Changing a minibinder against a Leptospirillum PC4-domain protein

The surface this binder covers is a helical stretch and the strands beside it, largely hydrophobic with some polar and charged side chains. It belongs to a transcriptional coactivator p15 (PC4) C-terminal domain-containing protein from Leptospirillum sp. Group III. All structures and effects on binding here are computed from a model of the interface, not measured.

Target sequence: MNDLQQKASELRSTLPKTGGGTAPVDQGIRLATFQRPEGELRLTWNTYEGRPYIRFQLWSKGEDGSFWPVKGQGFTIKIKELPDLAEGVSRALDMALKETASNPPTPRSSFEGTDLF

Starting binder, 71 residues: SSEDEEEEEAIKRVVRRLIAKLKKIVKELGLPEAEKEVEEVIRENPYTPMALIKLTIIQIEVIREILKRAQ

Here is the predicted structure of the unmutated complex.
Amino acid sequence: MNDLQQKASELRSTLPKTGGGTAPVDQGIRLATFQRPEGELRLTWNTYEGRPYIRFQLWSKGEDGSFWPVKGQGFTIKIKELPDLAEGVSRALDMALKETASNPPTPRSSFEGTDLF
Amino acid sequence: SSEDEEEEEAIKRVVRRLIAKLKKIVKELGLPEAEKEVEEVIRENPYTPMALIKLTIIQIEVIREILKRAQ
């Protein structure tokens, strides 16, 4: 299997099948963008029938530079869930403070961002 | 409804706690950009869902700085 054939296959598997002649417009208000090798993870403020909600959605970048949502790689967060989300991240902050204060890191334990989990 | 009041009270409670916590941490660690962001949340309408989101993002940025400094 040559490199071109492999790259074409990988590209097709990552592209959303949204049809329509133009790249989709992200209707949400961008709150944050997290960079990924294949595109970006977006955090947006959205409204449906007058009710606000938060969405994390992965968008892939095509060869032409356009972005397309990746089906199945997104989820919504209800406004009522925001306090719990914020407190969960607050506990992660506590863990970061405790880990660095009581157990000095070694080079092999550094946070890299290469884990996909 | 009483569910809406519980939601608003949960937002207020968590915002107050996070602002106090972040103000202390960002000052102790010397993180002026994060300190400025926390002050902006306070200056705007702090008891809102948007404030919780902004504070959550600030926390993530602070976690990244802590871990970067530990290298």

The binder meets the target through its first and third helices. Every change is to the binder, and each mutant is made from and compared with the best design so far, initially the starting sequence.

1. What do E7K, T56A and A70M do together? Prediction: they diminish binding, and are dropped. E7, in the first helix, lies against target K80, whereas K7 has no lasting contact, perhaps because like charges repel. In the third helix, A56 still meets target V89 with a smaller side chain, and M70 reaches target E99. The loss cannot be assigned to one change.

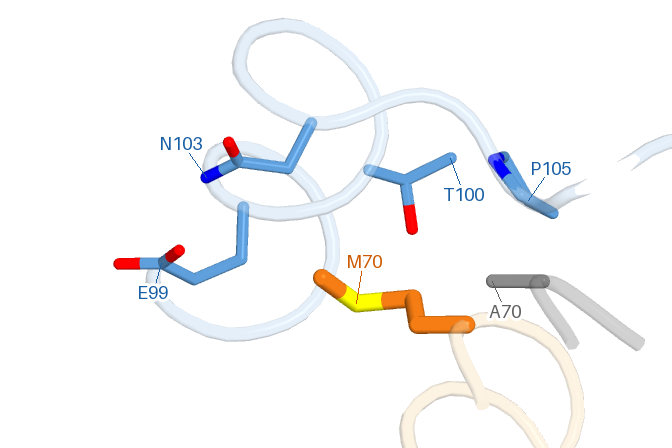
A70M with target E99, T100, N103 and P105; close-ups show the old side chain in gray, the new in orange and target residues in blue. These views use one predicted model apiece and draw its polar contacts as dashes; the discussion ignores those that don't recur across predictions.

2. How does a mutant with K21Q, A70W and Q71V fare? Prediction: binding stays about the same, and none is kept. Neutral Q21 still hydrogen-bonds to target S90 and replaces the salt bridge to target D94 with a hydrogen bond. W70 spreads over target E99, T100 and N103, while the last residue loses a faint touch on target P105. A wider footprint does not necessarily help.

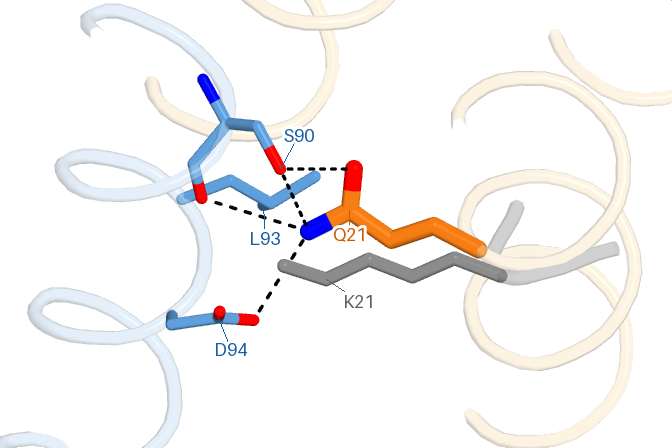
K21Q with target S90, L93 and D94.

3. What follows from I53L in the third helix and Q71M at the tail? Prediction: the pair improves binding, making this the best design so far. L53 keeps the hydrophobic contacts with target L31, W45 and I54 but loses L82. Binder L52, I57 and I60 gain contacts with target A86, L31 and F34, respectively, so the helix may sit better against the strands. M71 has no stable partner in this model, and neither change is tested alone.

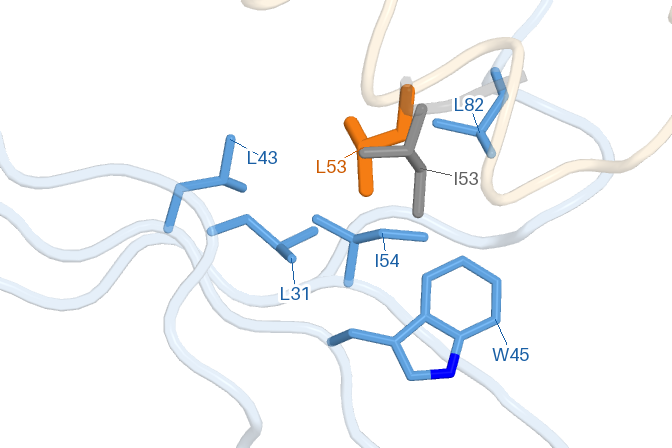
I53L with target L31, L43, W45, I54 and L82.

4. What is the effect of E7L, R17E and L67Y? Prediction: binding is boosted, and all three join the best design so far. L7 adds target P83 to its contact with K80. Y67 keeps target A96, reaches T100 and hydrogen-bonds to E99, which leucine's side chain cannot do. E17 gives up a salt bridge and puts a like charge near target E87, but binder R13 takes over that bridge, possibly offsetting the cost. The credit belongs to the set.

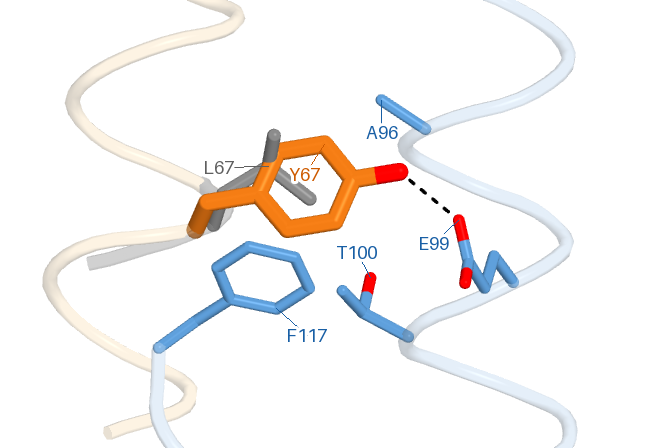
L67Y with target A96, E99, T100 and F117, the old binder laid onto the new pose.

5. Do I42V and I66L alter binding? Prediction: not appreciably, and the best design so far stands. Position 42, in the second helix, has no regular target contact with either side chain. L66 holds target A96 and L97 but lets go of T100, while binder V62 settles against target L93, plausibly an even trade.

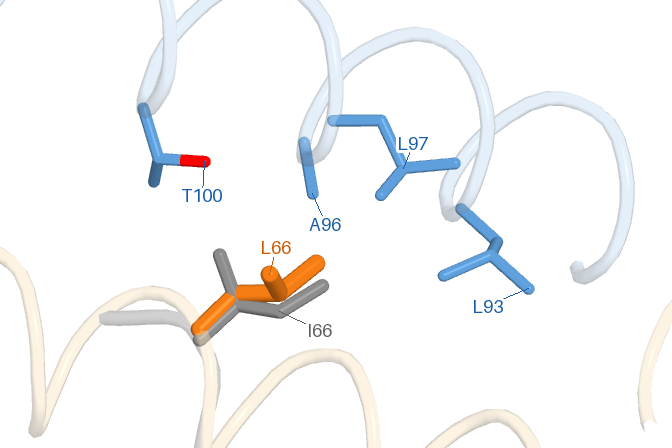
I66L with target L93, A96, L97 and T100.

6. What if I66L comes with L31M? Prediction: binding is essentially unchanged, so neither is adopted. Binder position 31 is in a loop and engages the target with neither residue. L66 again loses target T100 as binder V62 gains target L93. Binder L52 also slips off target A86, at no evident cost.

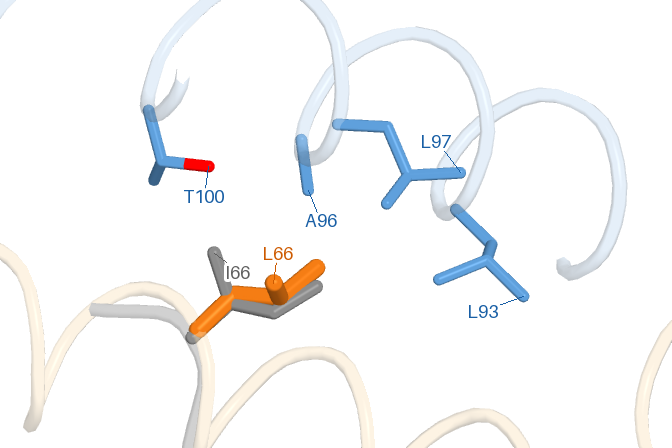
I66L with target L93, A96, L97 and T100.

7. How do L52F, Q59L and I60E in the third helix play out? Prediction: they severely impair binding and are discarded. The mutant cannot be placed reliably on the target, so only the old contacts offer clues. L52 rests on target L82, P83 and A86, where a ring may be too bulky. Q59 hydrogen-bonds to the backbone of target A86 and S90, which a leucine side chain cannot do. I60 lies against target F34, an unpromising neighbour for a charge. Any of these could be responsible.

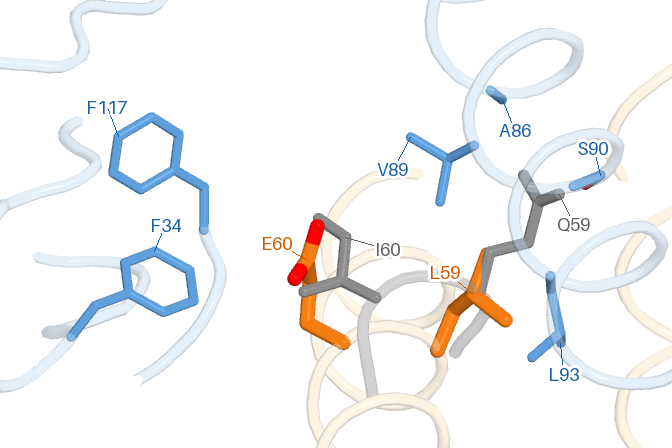
Q59L and I60E with target F34, A86, V89, S90, L93 and F117.

8. What happens when L29R accompanies I66L? Prediction: binding diminishes sharply, and the mutant is set aside. No trustworthy bound structure emerges. Since I66L is tolerated in mutants 5 and 6, suspicion falls on L29R. L29, in the first helix, only grazes target L97, but a long, charged arginine might disturb that hydrophobic edge or the binder's own fold.

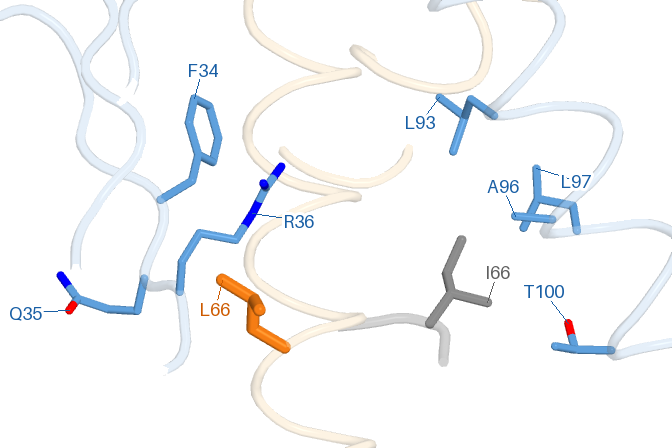
I66L with target F34, Q35, R36, L93, A96, L97 and T100, the mutant laid onto the earlier design's pose.

9. And V14T with I66L? Prediction: binding holds level, and neither is carried forward. V14 sits against target P83 and E87, while the similarly shaped but more polar T14 just brushes P83 and A86. Binder R13 loses its salt bridge to target E87, which suggests that bridge is dispensable. L66 behaves as in mutant 5.

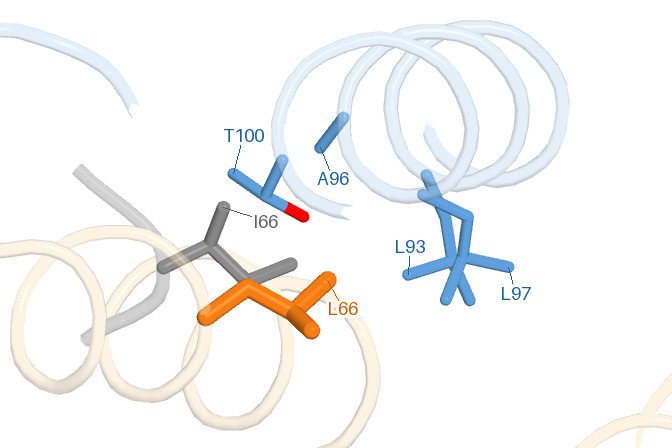
I66L with target L93, A96, L97 and T100.

10. Where does A34L with I66L lead? Prediction: to no real difference in binding, so both are left behind. Binder position 34, in the second helix, stays clear of the target even as leucine. L66 retains target A96 and L97 without T100, and binder V62 again meets target L93.

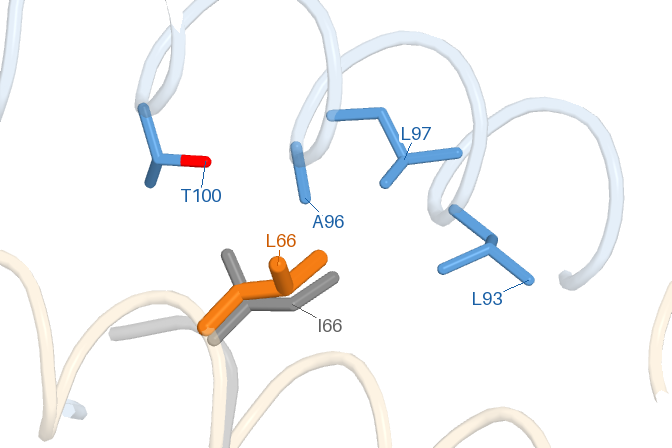
I66L with target L93, A96, L97 and T100.

11. What comes of K27R and M71Q? Prediction: binding scarcely moves, and the best design so far remains. Position 27, in the first helix, stays positive and without a target partner. In the best design so far M71 leans on target L116, a contact that polar Q71 lacks, so this tail interaction seems to matter little.

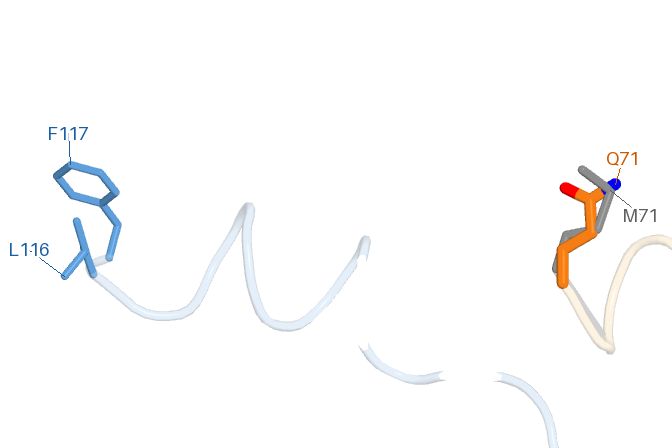
M71Q with target L116 and F117.

12. How does the third helix respond to L52E and V62T? Prediction: binding is comparable, and neither change is retained. E52 meets the same target L82, P83 and A86 as leucine, perhaps using its carbon stem while the charge points toward water. T62 sits more firmly on target L93 than valine does, and binder L53 gains target L82.

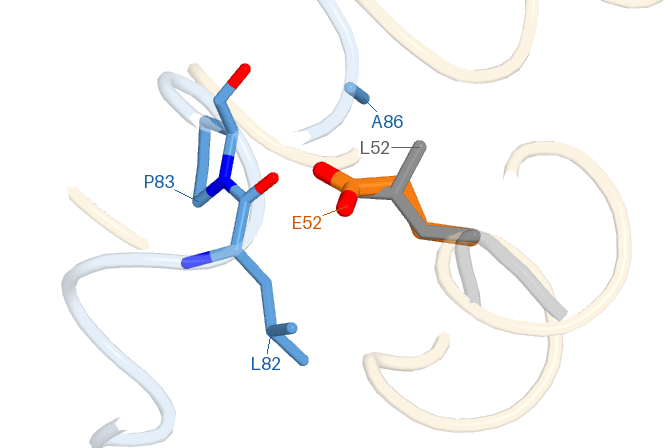
L52E with target L82, P83 and A86.

13. What about L53F and T56L? Prediction: binding is greatly impaired, and both are rejected. F53 keeps target L31 and I54 and gains L43 and L82, but loses W45. L56 adds target L85 and A86 to V89. Meanwhile, binder I57 and I60 come away from target L31 and F34. Two larger side chains a turn apart may prop the helix off the strands.

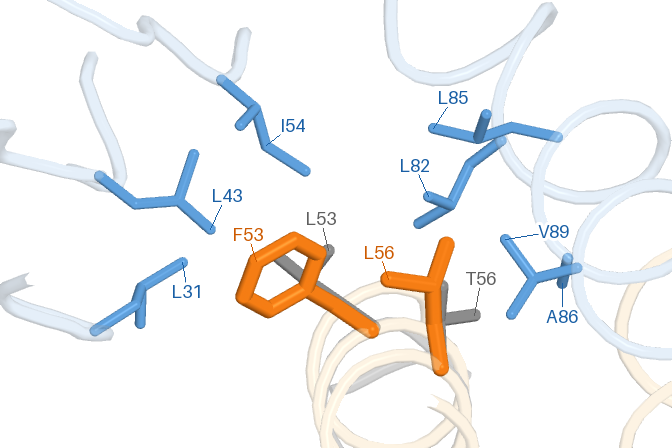
L53F and T56L with target L31, L43, I54, L82, L85, A86 and V89.

14. How do V14T, K23R and I25V in the first helix compare? Prediction: binding is much as before, and none is taken up. T14 only skims target P83, A86 and E87, and position 23 has no target partner either way. Shorter V25 keeps target L97 but not L93. These positions apparently tolerate somewhat lighter packing.

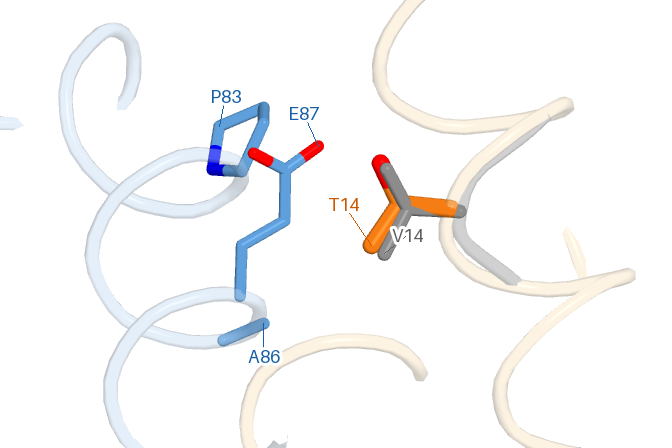
V14T with target P83, A86 and E87.

15. What results from L18N and L53I? Prediction: binding neither improves nor suffers noticeably, so L18 and L53 stay. Position 18, in the first helix, makes only glancing contact with target A86 and S90 as either residue. I53 keeps target L31 and W45 and exchanges I54 for L43. Binder Q59 trades its backbone hydrogen bonds for one to the side chain of target S90. This reversal at 53, like that at 71 in mutant 11, leaves the source of mutant 3's gain unresolved.

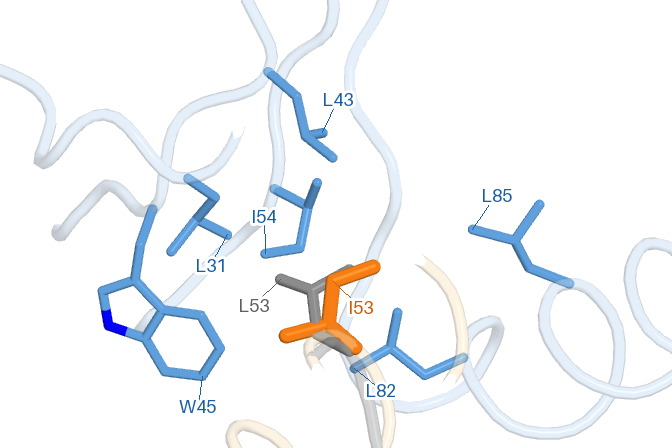
L53I with target L31, L43, W45, I54, L82 and L85.

16. What do I11N, L22I and Y67I bring? Prediction: diminished binding, so the best design so far is unchanged. In the first helix, position 11 still grazes target P83, and position 22 loses a marginal contact with target L93. I67 gives up tyrosine's packing against target A96 and T100 and its hydrogen bond to E99. That is the likeliest cause, though it is not isolated, and binder Q59 also loses its bond to the backbone of target S90.

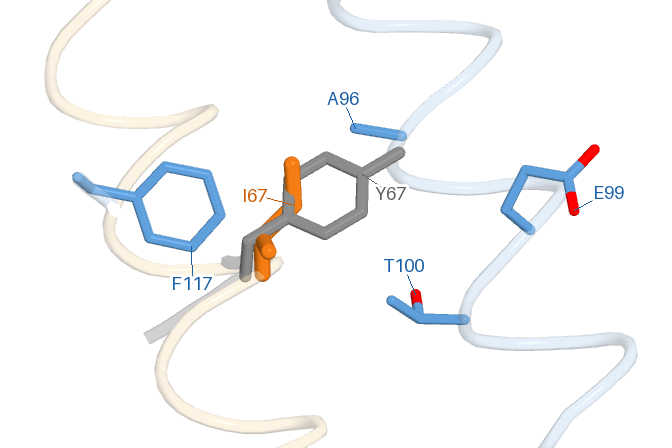
Y67I with target A96, E99, T100 and F117.

17. How does the pairing of L7V and L52K turn out? Prediction: it impairs binding drastically and is not kept. The model finds no dependable placement, so the new contacts are unknown. Valine may fall short of target K80 and P83, and lysine may suit the patch of target L82, P83 and A86 poorly. Since glutamate is tolerated at 52, merely carrying a charge cannot be the explanation, although its sign might matter.

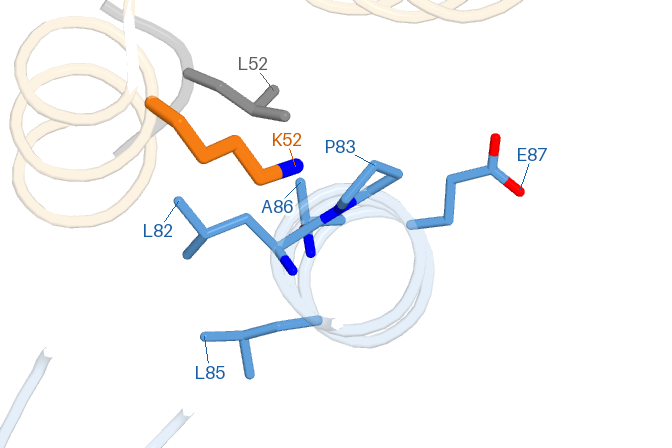
L52K with target L82, P83, L85, A86 and E87, the mutant laid onto the earlier design's pose.

18. What do L7F, V14I and I25L do in the first helix? Prediction: binding shows no clear shift, and none is adopted. F7 adds target I79 to K80 and P83. I14 keeps target P83 and E87, and L25 keeps target L93 and L97. These sites seem to accept other hydrophobic shapes without rewarding them.

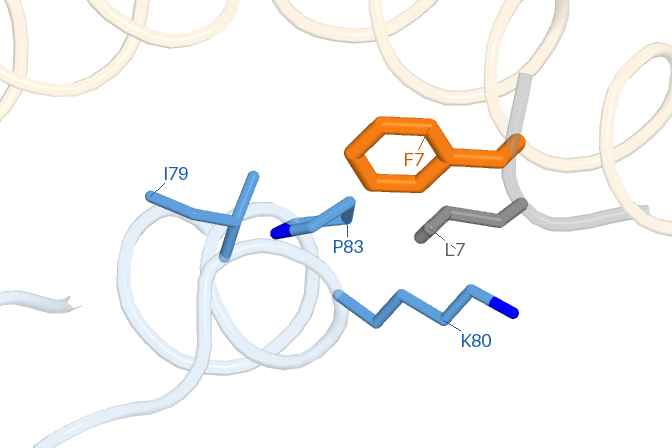
L7F with target I79, K80 and P83.

The best design overall is mutant 4, which carries E7L, R17E, I53L, L67Y and Q71M. It is predicted to bind better than the starting design, and its interface is modelled with confidence.

Final sequence: SSEDEELEEAIKRVVRELIAKLKKIVKELGLPEAEKEVEEVIRENPYTPMALLKLTIIQIEVIREIYKRAM

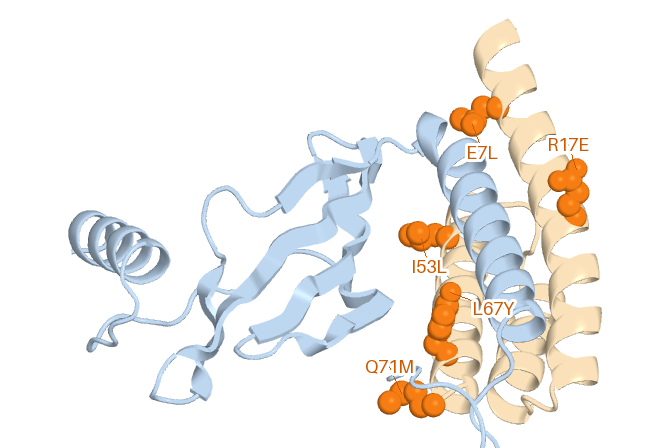
The final complex, with the target in pale blue, the binder in pale orange and side chains that differ from the start as orange spheres.

For this target, the predictions favor a mostly hydrophobic third helix with side chains of moderate size. Leucine or isoleucine at binder position 53, together with M50, covers target L31 and W45. Binder T56 fits against target V89, I57 and I60 reach the strands, and I63 and isoleucine or leucine at 66 lie around target A96. Tyrosine appears to suit binder position 67, offering a ring for target A96 and T100 and a hydroxyl for E99.

The favored designs also keep hydrogen-bonding side chains at binder positions 21 and 59, near target S90, and leucine or phenylalanine at 7, against target K80 and P83. Binder positions 14 and 25 tolerate conservative changes, and 52 accepts leucine or glutamate.

The predictions argue against enlarging binder positions 53 and 56 together, against arginine at 29, and against the combinations L7V with L52K and L52F with Q59L and I60E. Because the changes come in groups, these preferences are firmer for the combinations than for any single residue.